# Recognition of a VRR-NUC domain by a nanobody

## The target surface

The target is a VRR-NUC domain-containing protein from Eubacteriales, and the sequence shown may be one domain of a longer chain. VRR-NUC domains belong to a family of nuclease-like folds.

Target sequence: MKGEDLEQATVIQWCNLQSCKYEELKWIFHCPNESKRSPKYGAKLKKLGMRAGVPDILLLAPKGKYLGLAIEMKYGKNKCTIEQAKWLDWLYKQGYMCKVCWSADDAIAVIKEYLGIK

The site is mostly one helical face, running from Ile82 through Ala85, Lys86, Leu88, Asp89, Trp90 and Tyr92 to Lys93. Beside it lie a loop, Asn78 to Thr81, and two strand residues, Cys98 and Val100. The surface is therefore mixed: greasy patches sit next to an acid, Asp89, and several lysines.

The binder is a nanobody, a single antibody domain that usually binds through three variable loops, CDR1 to CDR3. Its residues are numbered sequentially along the chain.

Starting binder sequence: EVQLVESGGGLVQPGGSLRLSCAASGRISSIYFMGWYRQAPGKGRELVAGINSKTDITGYADSVKGRFTISRDNAKNTLYLQMNSLRPEDTAVYYCAFSESGDFFGPVDSVDYWGQGTLVTVSS

Structure prediction before any mutation:
Amino acid sequence: MKGEDLEQATVIQWCNLQSCKYEELKWIFHCPNESKRSPKYGAKLKKLGMRAGVPDILLLAPKGKYLGLAIEMKYGKNKCTIEQAKWLDWLYKQGYMCKVCWSADDAIAVIKEYLGIK
Amino acid sequence: EVQLVESGGGLVQPGGSLRLSCAASGRISSIYFMGWYRQAPGKGRELVAGINSKTDITGYADSVKGRFTISRDNAKNTLYLQMNSLRPEDTAVYYCAFSESGDFFGPVDSVDYWGQGTLVTVSS
Repeated sequence: MKGEDLEQATVIQWCNLQSCKYEELKWIFHCPNESKRSPKYGAKLKKLGMRAGVPDILLLAPKGKYLGLAIEMKYGKNKCTIEQAKWLDWLYKQGYMCKVCWSADDAIAVIKEYLGIK
Repeated sequence: EVQLVESGGGLVQPGGSLRLSCAASGRISSIYFMGWYRQAPGKGRELVAGINSKTDITGYADSVKGRFTISRDNAKNTLYLQMNSLRPEDTAVYYCAFSESGDFFGPVDSVDYWGQGTLVTVSS
């Protein structure tokens, strides 16, 4: 496990370790939308509602003025695809806090800000 | 209204770099989307990179991701496209595009303001 996946896994591990103290952290999740698969299986997943570009980390719990939190994880000089940016823009217009983060530390800081954790 | 003037195009060898600039003037406070499109000979215009003016979130076409960087300078009302590791297939007229609509990365006809275009030629 390396790069972006390692940073994302670090965020999730932190959430799990802190979830006994902060209940909302139990409900952060990742919606898988990337994998190598046969064209037939990929077509099935699209029929079941899989969408390209869904943000990597989601929390569907309202806080303050926000309806939820969406984080796109990146590493190094990687940038968002148009599909990823469309998802973040749409969620932003719906009232979500939306961030792009290039490290586990950045993403954890965003989650702390969202939940009011010191 | 908004006027857009591109500059920075030119002839460059494969692997080279160019920086495109788009100077914006007029009433830009209502602009929601700013982006760069390109049109190769005989092709339609395609979105290369865009930035949401409210959130600064950026998005890139897969063909340029990792090589191109969109940015802006609000004090100068200027949009930039830094193009690195240029390839012959990047040869196109590049257009600056602004939109007042909330339709982030919308179709070409959702763009409200276009620049005149600047030619980028990548050839040895």

In the starting model, CDR1 and CDR2 reach Asp89 through Tyr32 and Asn52. Ile57 in CDR2 covers Ala85 and Leu88, while Phe104 and Phe105 in CDR3 lie against the helix. The framework contributes too: Leu47 meets Ile82, and Tyr60, Lys65 and Thr69 hold the loop around Lys79.

All the structures and binding outcomes described here are computed by a model; none has been measured. Each variant below is compared with the best design so far, and its substitutions are kept only if it is predicted to improve on that design.

## CDR3 and its neighbours on the helix

The first variant is E100D + S101A, in CDR3. In the starting model neither Glu100 nor Ser101 has a steady contact with the target. The modelled outcome is that E100D + S101A in the binder leaves binding to the target about as it is, so the starting design stays in place. Asp100 and Ala101 also make no steady contact. That fits a mild change, since Asp keeps the negative charge of Glu and Ala merely removes a small hydroxyl.

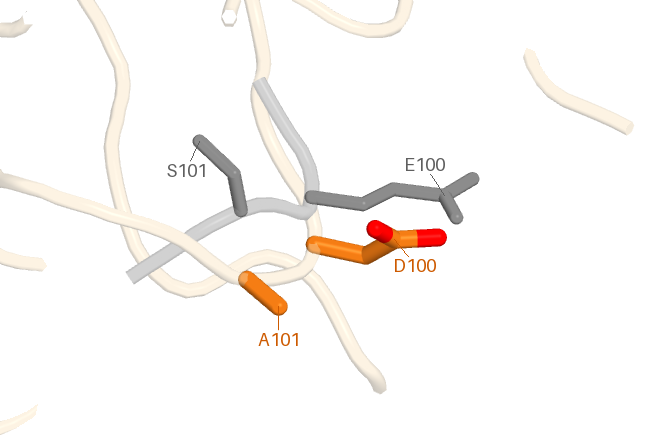
Close-up of E100D and S101A, with the old side chains in gray and the new ones in orange; no target residue (blue) is close enough to be drawn. The close-ups each come from a single predicted structure, whose polar contacts are dashed; the text counts only contacts that most of the models share.

The next variant, T58W + F105M, pairs a CDR2 position with a CDR3 position. Thr58 only grazes the target's Cys80 and Ala85, whereas Phe105 lies against Ile82, Ala85 and Lys86. The sequence containing T58W + F105M is predicted to bind the target far more loosely, and it is set aside. The model offers no dependable placement for either new residue, so there are no new contacts to read. Met105 lacks the aromatic ring of Phe, which may matter here, but the pair does not show which substitution does the damage.

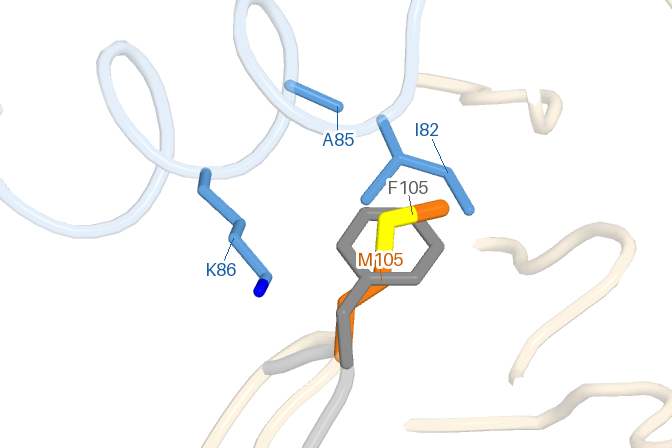
Close-up of F105M beside the target's Ile82, Ala85 and Lys86.

N52D + F104L changes two residues near Asp89. Asn52 in CDR2 hydrogen-bonds to this acid, and Phe104 in CDR3 packs against both Ala85 and Asp89. Swapped into the best design so far, the N52D + F104L change is predicted to impair binding severely, and neither substitution is kept. The new interface cannot be read with confidence. Asp52 would place a negative charge near the negative Asp89, so repulsion is a plausible contributor, though F104L is not tested separately.

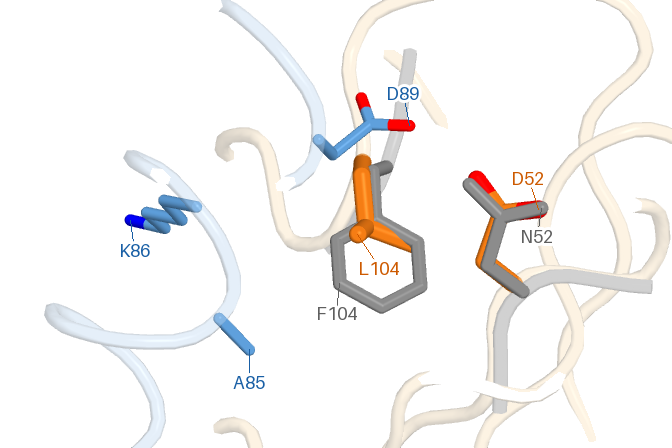
Close-up of N52D and F104L with the target's Ala85, Lys86 and Asp89.

## The acid and the lysine under CDR1 and CDR2

In Y32N + K54W, the CDR1 residue Tyr32 starts with a hydrogen bond to Asp89 and packing against Asp89 and Lys93. Lys54, in CDR2, rests on the target's Tyr92. The way I see it, Y32N + K54W is a large predicted loss for binding, so the best design so far is unchanged. Neither Asn32 nor Trp54 settles into a trustworthy position. Trp is far bulkier than Lys and carries no charge, which may suit the space beside Tyr92 poorly, but the loss cannot be divided between the two positions.

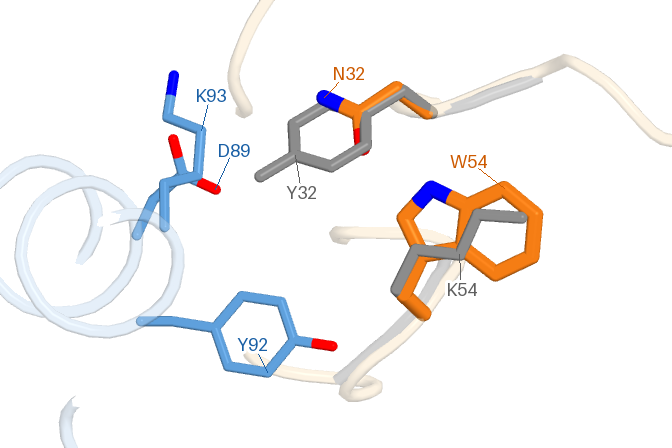
Close-up of Y32N and K54W, laid onto the earlier design's pose, with the target's Asp89, Tyr92 and Lys93.

T55G + D103Q again spans two loops. Thr55 in CDR2 packs against Tyr92, and Asp103 in CDR3 makes only a light contact with Lys93. Carrying T55G + D103Q, the binder is expected to attach to the target far less firmly, and both residues revert. No reliable contacts can be assigned to Gly55 or Gln103. Gly has no side chain with which to cover Tyr92, a likely part of the problem, although D103Q changes at the same time.

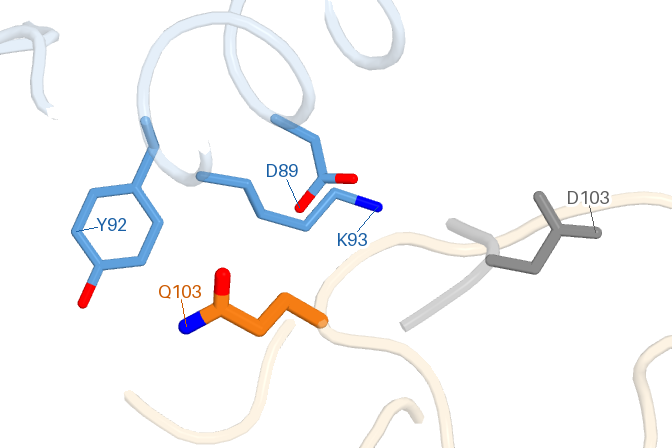
Close-up of D103Q, laid onto the earlier design's pose, with the target's Asp89, Tyr92 and Lys93.

N52Q + P107D returns to the CDR2 residue that hydrogen-bonds to Asp89. Its partner, Pro107, sits in CDR3 without a steady target contact. The prediction for N52Q + P107D in the binder is stronger binding to the target, and both substitutions are carried forward. Gln52 keeps the hydrogen bond to Asp89, and Asp107 still has no steady contact. Gln has the same amide group as Asn on a longer side chain, which explains why the bond can survive but not why binding improves; the listed contacts leave the gain unexplained.

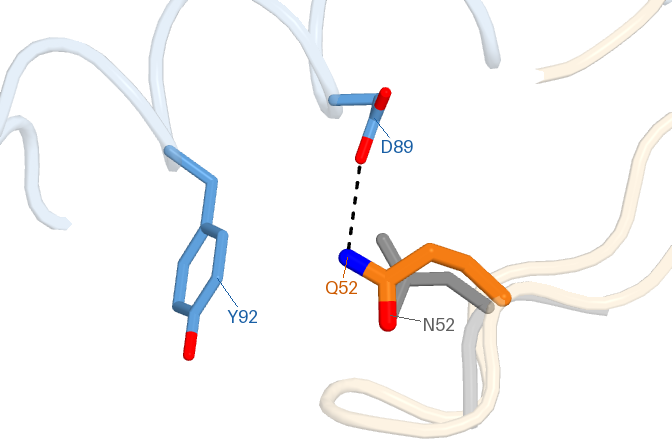
Close-up of N52Q with the target's Asp89 and Tyr92.

Y32W + G102T alters CDR1 and CDR3 together. Tyr32 still bonds to Asp89 and packs against Asp89 and Lys93, while Gly102 uses its backbone to hydrogen-bond to Lys93. The sequence containing Y32W + G102T is predicted to bind the target much more loosely, so it is not adopted. Yet Trp32 keeps a hydrogen bond to Asp89 and packs against Tyr92 and Lys93, and the backbone of Thr102 still bonds to Lys93. These contacts do not account for so large a loss. Both new side chains are bulkier, so strain within the binder is possible but not shown.

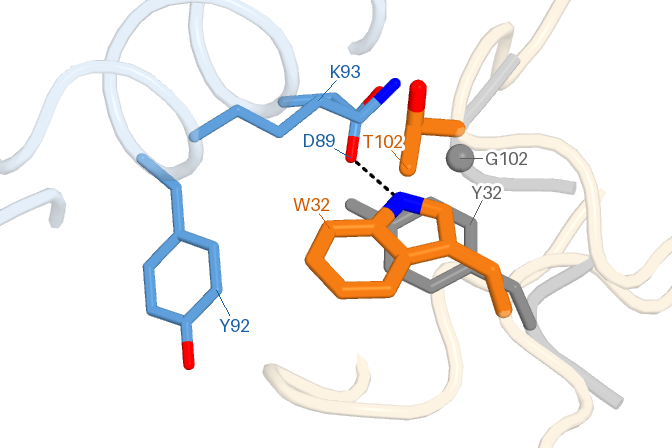
Close-up of Y32W and G102T with the target's Asp89, Tyr92 and Lys93.

Y32H + I57T touches the same CDR1 position, with its contacts to Asp89 and Lys93, and also Ile57 in CDR2, which packs on Ala85 and Leu88. Swapped into the best design so far, the Y32H + I57T change is predicted to impair binding, and it is dropped. His32 has no steady contact with the target. Thr57 still packs on Ala85 and Leu88, but Phe105 loses its packing on Ala85. Thr is more polar than Ile, so it may suit this greasy patch less well; the share due to Y32H remains open.

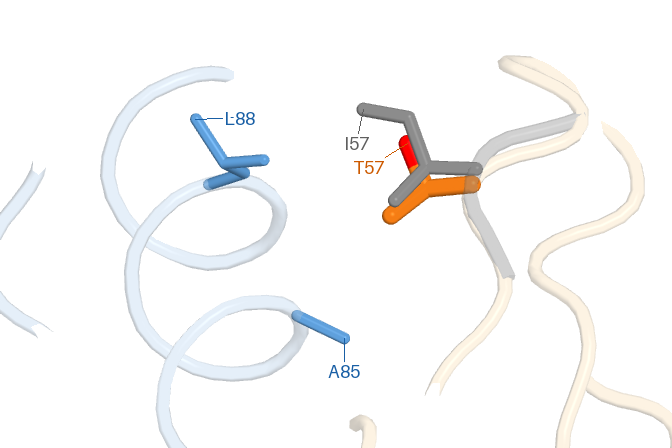
Close-up of I57T with the target's Ala85 and Leu88.

## The CDR2 edge and the greasy patch

T58F + G59I changes adjacent CDR2 residues. Thr58 lightly touches Cys80 and Ala85; Gly59 lightly touches Cys80, Thr81, Ile82 and Ala85. The way I see it, T58F + G59I is a large predicted loss for binding, and the best design so far keeps Thr58 and Gly59. The model cannot place the altered pair convincingly. Both replacements are much larger than the originals, and crowding at this close edge is a reasonable inference, at one position or both.

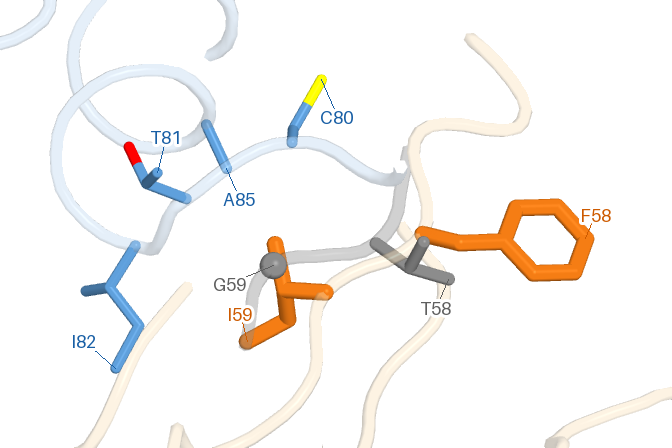
Close-up of T58F and G59I with the target's Cys80, Thr81, Ile82 and Ala85.

Y32F + F104L returns to the region around Asp89. Tyr32 bonds to that acid and packs on it and Lys93, while Phe104 packs on Asp89. Carrying Y32F + F104L, the binder is expected to attach to the target less firmly, and the changes are not retained. Phe32 makes no steady contact, and Leu104 makes only light ones with Lys86, Asp89 and Lys93. Phe lacks Tyr's hydroxyl, which is consistent with the missing hydrogen bond, but the combined result does not isolate its cost.

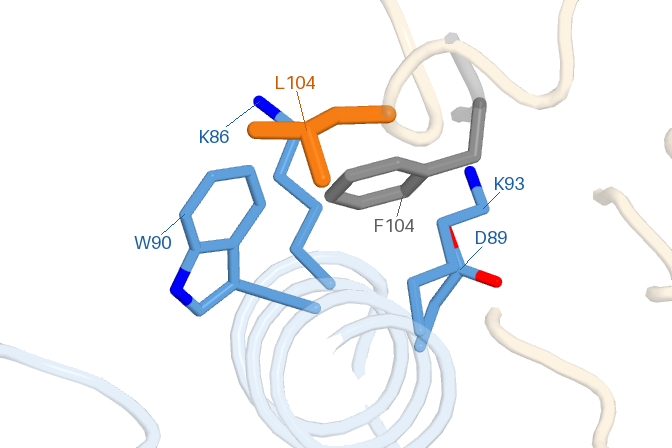
Close-up of F104L with the target's Lys86, Asp89, Trp90 and Lys93.

I57D + F105Y alters two residues on the greasy patch. Ile57 packs on Ala85 and Leu88, and Phe105 packs on Ala85 and Lys86. For I57D + F105Y in the binder, the model predicts much weaker binding to the target, and the previous residues remain. No firm set of contacts emerges. A charged Asp is poorly matched to Ala85 and Leu88, a probable contributor, while the effect of Tyr105 stays unresolved.

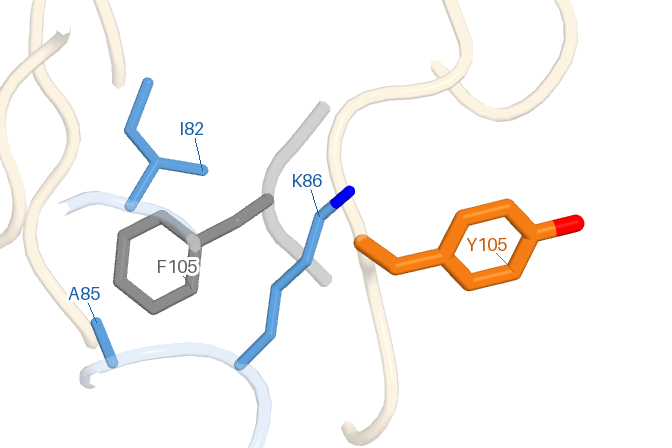
Close-up of F105Y, laid onto the earlier design's pose, with the target's Ile82, Ala85 and Lys86.

T58A + D103A trims one residue in CDR2 and one in CDR3. Thr58 touches Cys80 and Ala85 lightly, and Asp103 does the same with Lys93. The sequence containing T58A + D103A is predicted to bind the target more tightly, and both alanines join the best design so far. Ala58 and Ala103 retain the same light contacts, while Ile57 gains packing on Cys98 and Val100. The smaller residue at 58 may give its neighbour Ile57 more room, though the pair does not establish which alanine helps.

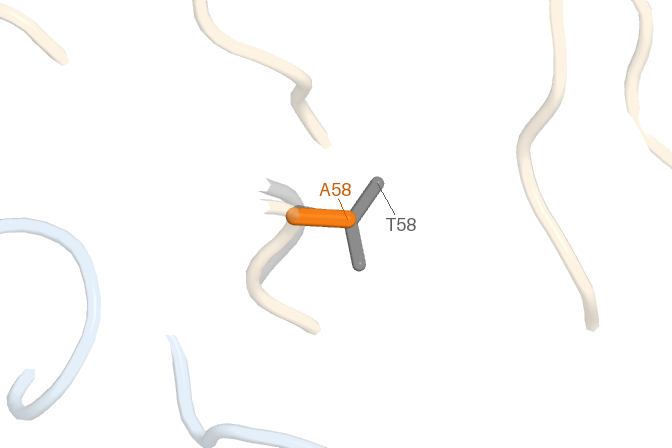
Close-up of T58A; no target residue is close enough to be drawn.

## The helix face under CDR1 and CDR3

Y32L + F104L follows. Tyr32 hydrogen-bonds to Asp89 and packs on Asp89 and Lys93; Phe104 now has only light contact with those two residues. Swapped into the best design so far, the Y32L + F104L change is predicted to boost binding, and both leucines are carried forward. Leu32 merely grazes Lys93, but Leu104 packs on Trp90, and Gln52 adds packing on Asp89 and Tyr92. In exchange, Ile57 loses Ala85 and Lys65 loses Thr81. Greasy Leu104 against Trp90 is a plausible source of the gain, which nonetheless belongs to the pair.

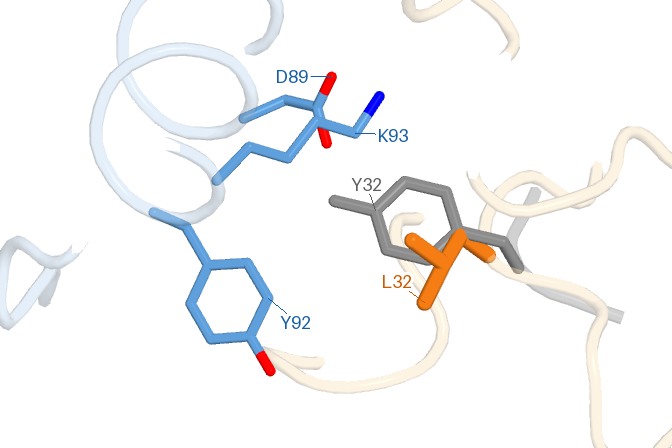
Close-up of Y32L with the target's Asp89, Tyr92 and Lys93.

A58T + F105W restores the starting residue at 58 and enlarges the ring system at 105. Ala58 lightly touches Cys80 and Ala85, while Phe105 packs on Ala85, Lys86 and Asp89. The way I see it, A58T + F105W is a predicted loss for binding, so Ala58 and Phe105 stay. Thr58 keeps the light contacts, but Trp105 no longer packs on Asp89. Ile57 regains Ala85, and Leu104 loses Trp90. The larger Trp may disturb the neighbouring Leu104, although A58T could also contribute.

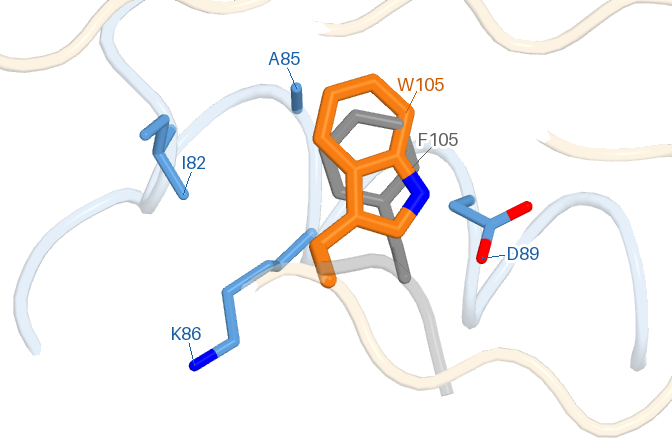
Close-up of F105W with the target's Ile82, Ala85, Lys86 and Asp89.

Q52H + L104D changes a polar contact and a greasy one. Gln52 hydrogen-bonds to Asp89 and packs on Asp89 and Tyr92; Leu104 packs on Trp90. Carrying Q52H + L104D, the binder is expected to attach to the target far less firmly, and neither substitution is adopted. The modelled arrangement is too uncertain to supply new contacts. Asp104 would replace a greasy side chain with a charged one near Trp90, a likely mismatch, but the role of His52 cannot be separated.

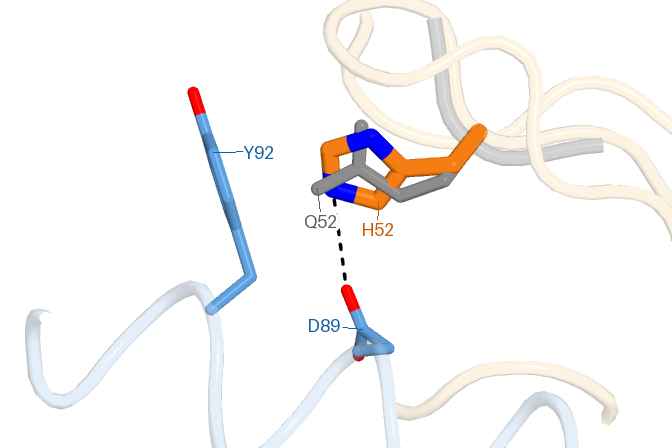
Close-up of Q52H with the target's Asp89 and Tyr92.

## The strand and helix patch under CDR2

I57V + G59L makes one CDR2 side chain slightly smaller and another much larger. Ile57 packs on Leu88, Cys98 and Val100, and Gly59 lightly touches Cys80, Thr81, Ile82 and Ala85. The prediction for I57V + G59L in the binder is far weaker binding to the target, leaving the best design so far unchanged. The position of the variant on the target is unclear. Crowding by Leu59 is a plausible reason, but I57V may also carry some of the cost.

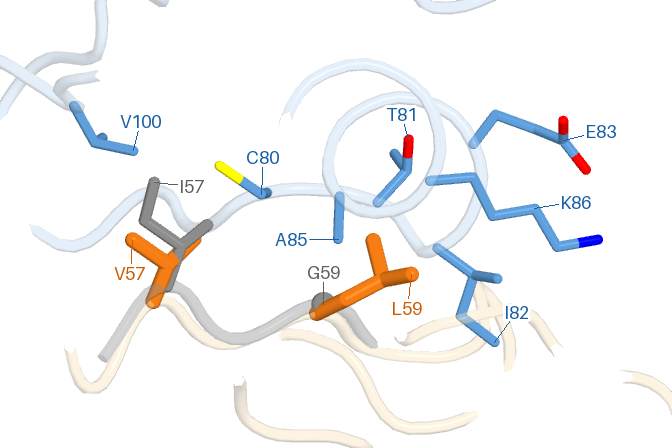
Close-up of I57V and G59L, laid onto the earlier design's pose, with target residues including Cys80, Ile82, Ala85 and Val100.

I57L + F105Y keeps a greasy residue at 57 and an aromatic one at 105. Ile57 packs on Leu88, Cys98 and Val100; Phe105 packs on Ala85, Lys86 and Asp89. The sequence containing I57L + F105Y is predicted to bind the target far more loosely, and it goes no further. No contacts can be assigned securely. Tyr105 adds a polar hydroxyl to the ring, which may suit the surface near Ala85 less well, but the altered shape at 57 is an equally open explanation.

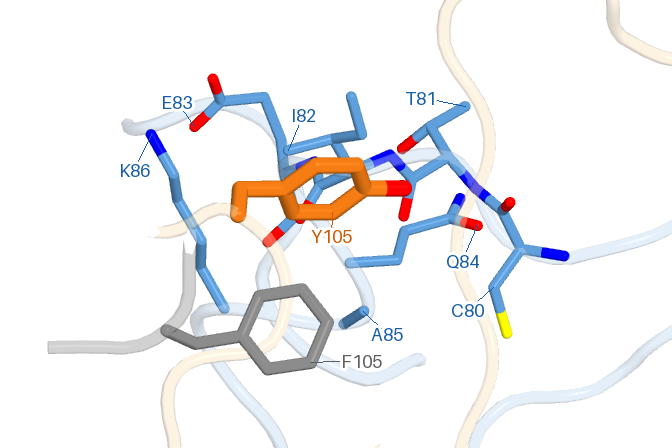
Close-up of F105Y, laid onto the earlier design's pose, with target residues including Ile82, Ala85 and Lys86.

T55S + S101R pairs a small trim in CDR2 with a large addition in CDR3. Thr55 packs on Tyr92, and Ser101 lightly touches Lys93. Swapped into the best design so far, the T55S + S101R change is predicted to impair binding severely, so Thr55 and Ser101 remain. Neither new residue has a dependable modelled position. Arg101 would bring a positive charge close to the positive Lys93, so repulsion is a reasonable suspicion, with the contribution of Ser55 unknown.

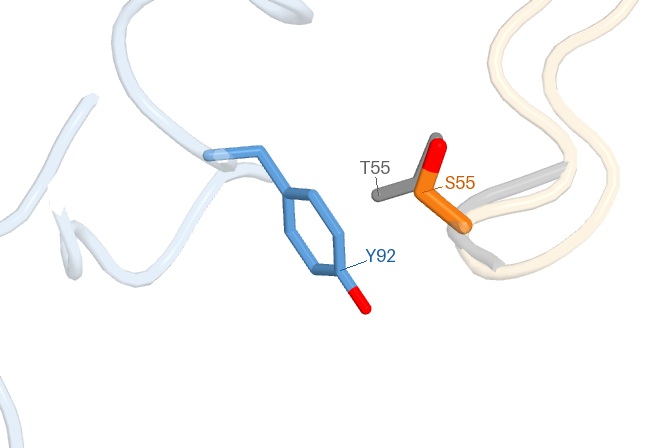
Close-up of T55S with the target's Tyr92.

## What this target wants from a binder

The overall best design carries Y32L, N52Q, T58A, D103A, F104L and P107D, and is predicted to bind far better than the starting design.

Final binder sequence: EVQLVESGGGLVQPGGSLRLSCAASGRISSILFMGWYRQAPGKGRELVAGIQSKTDIAGYADSVKGRFTISRDNAKNTLYLQMNSLRPEDTAVYYCAFSESGALFGDVDSVDYWGQGTLVTVSS

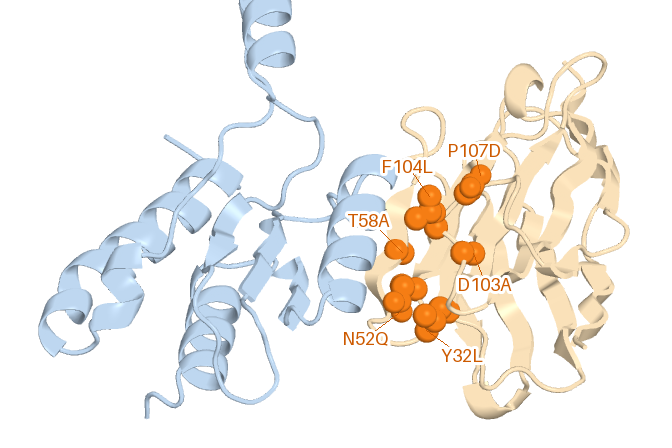
The whole final complex, with the target in pale blue, the binder in pale orange and the side chains that differ from the start as orange spheres.

The predictions favor a greasy center with polar contacts around it. Position 57 holds Ile against Leu88, Cys98 and Val100; variants with Thr, Asp, Val or Leu there all fare worse, though always alongside another change. Position 105 favors Phe against Ala85, Lys86 and Asp89, since sets containing Met, Tyr or Trp all lose. Position 104 can use Leu to cover Trp90, but its surroundings matter: F104L sits in two losing pairs before it appears in a favorable one.

Near Asp89, position 52 favors a neutral, hydrogen-bonding Gln; an acid there is best avoided. Tyr32 is not indispensable, because Leu32 belongs to an improved pair, even though Asn, Trp, His and Phe appear in losing ones. Thr55 and Lys54 cover Tyr92, and the variants that change them are predicted to be much worse.

At the CDR2 edge, small residues are the safer choice: Ala at 58 and Gly at 59, with bulky side chains avoided. Ala103 is compatible with a backbone hydrogen bond to Lys93, and extra positive charge nearby looks risky. In the framework, Leu47 packs on Ile82, while Tyr60, Lys65 and Thr69 hold the Asn78 to Ile82 stretch. Those four are never varied, so their value is inferred from contacts alone. Since every substitution is tested in a pair, these preferences are best read as guidance, not as separate measures of each residue's worth.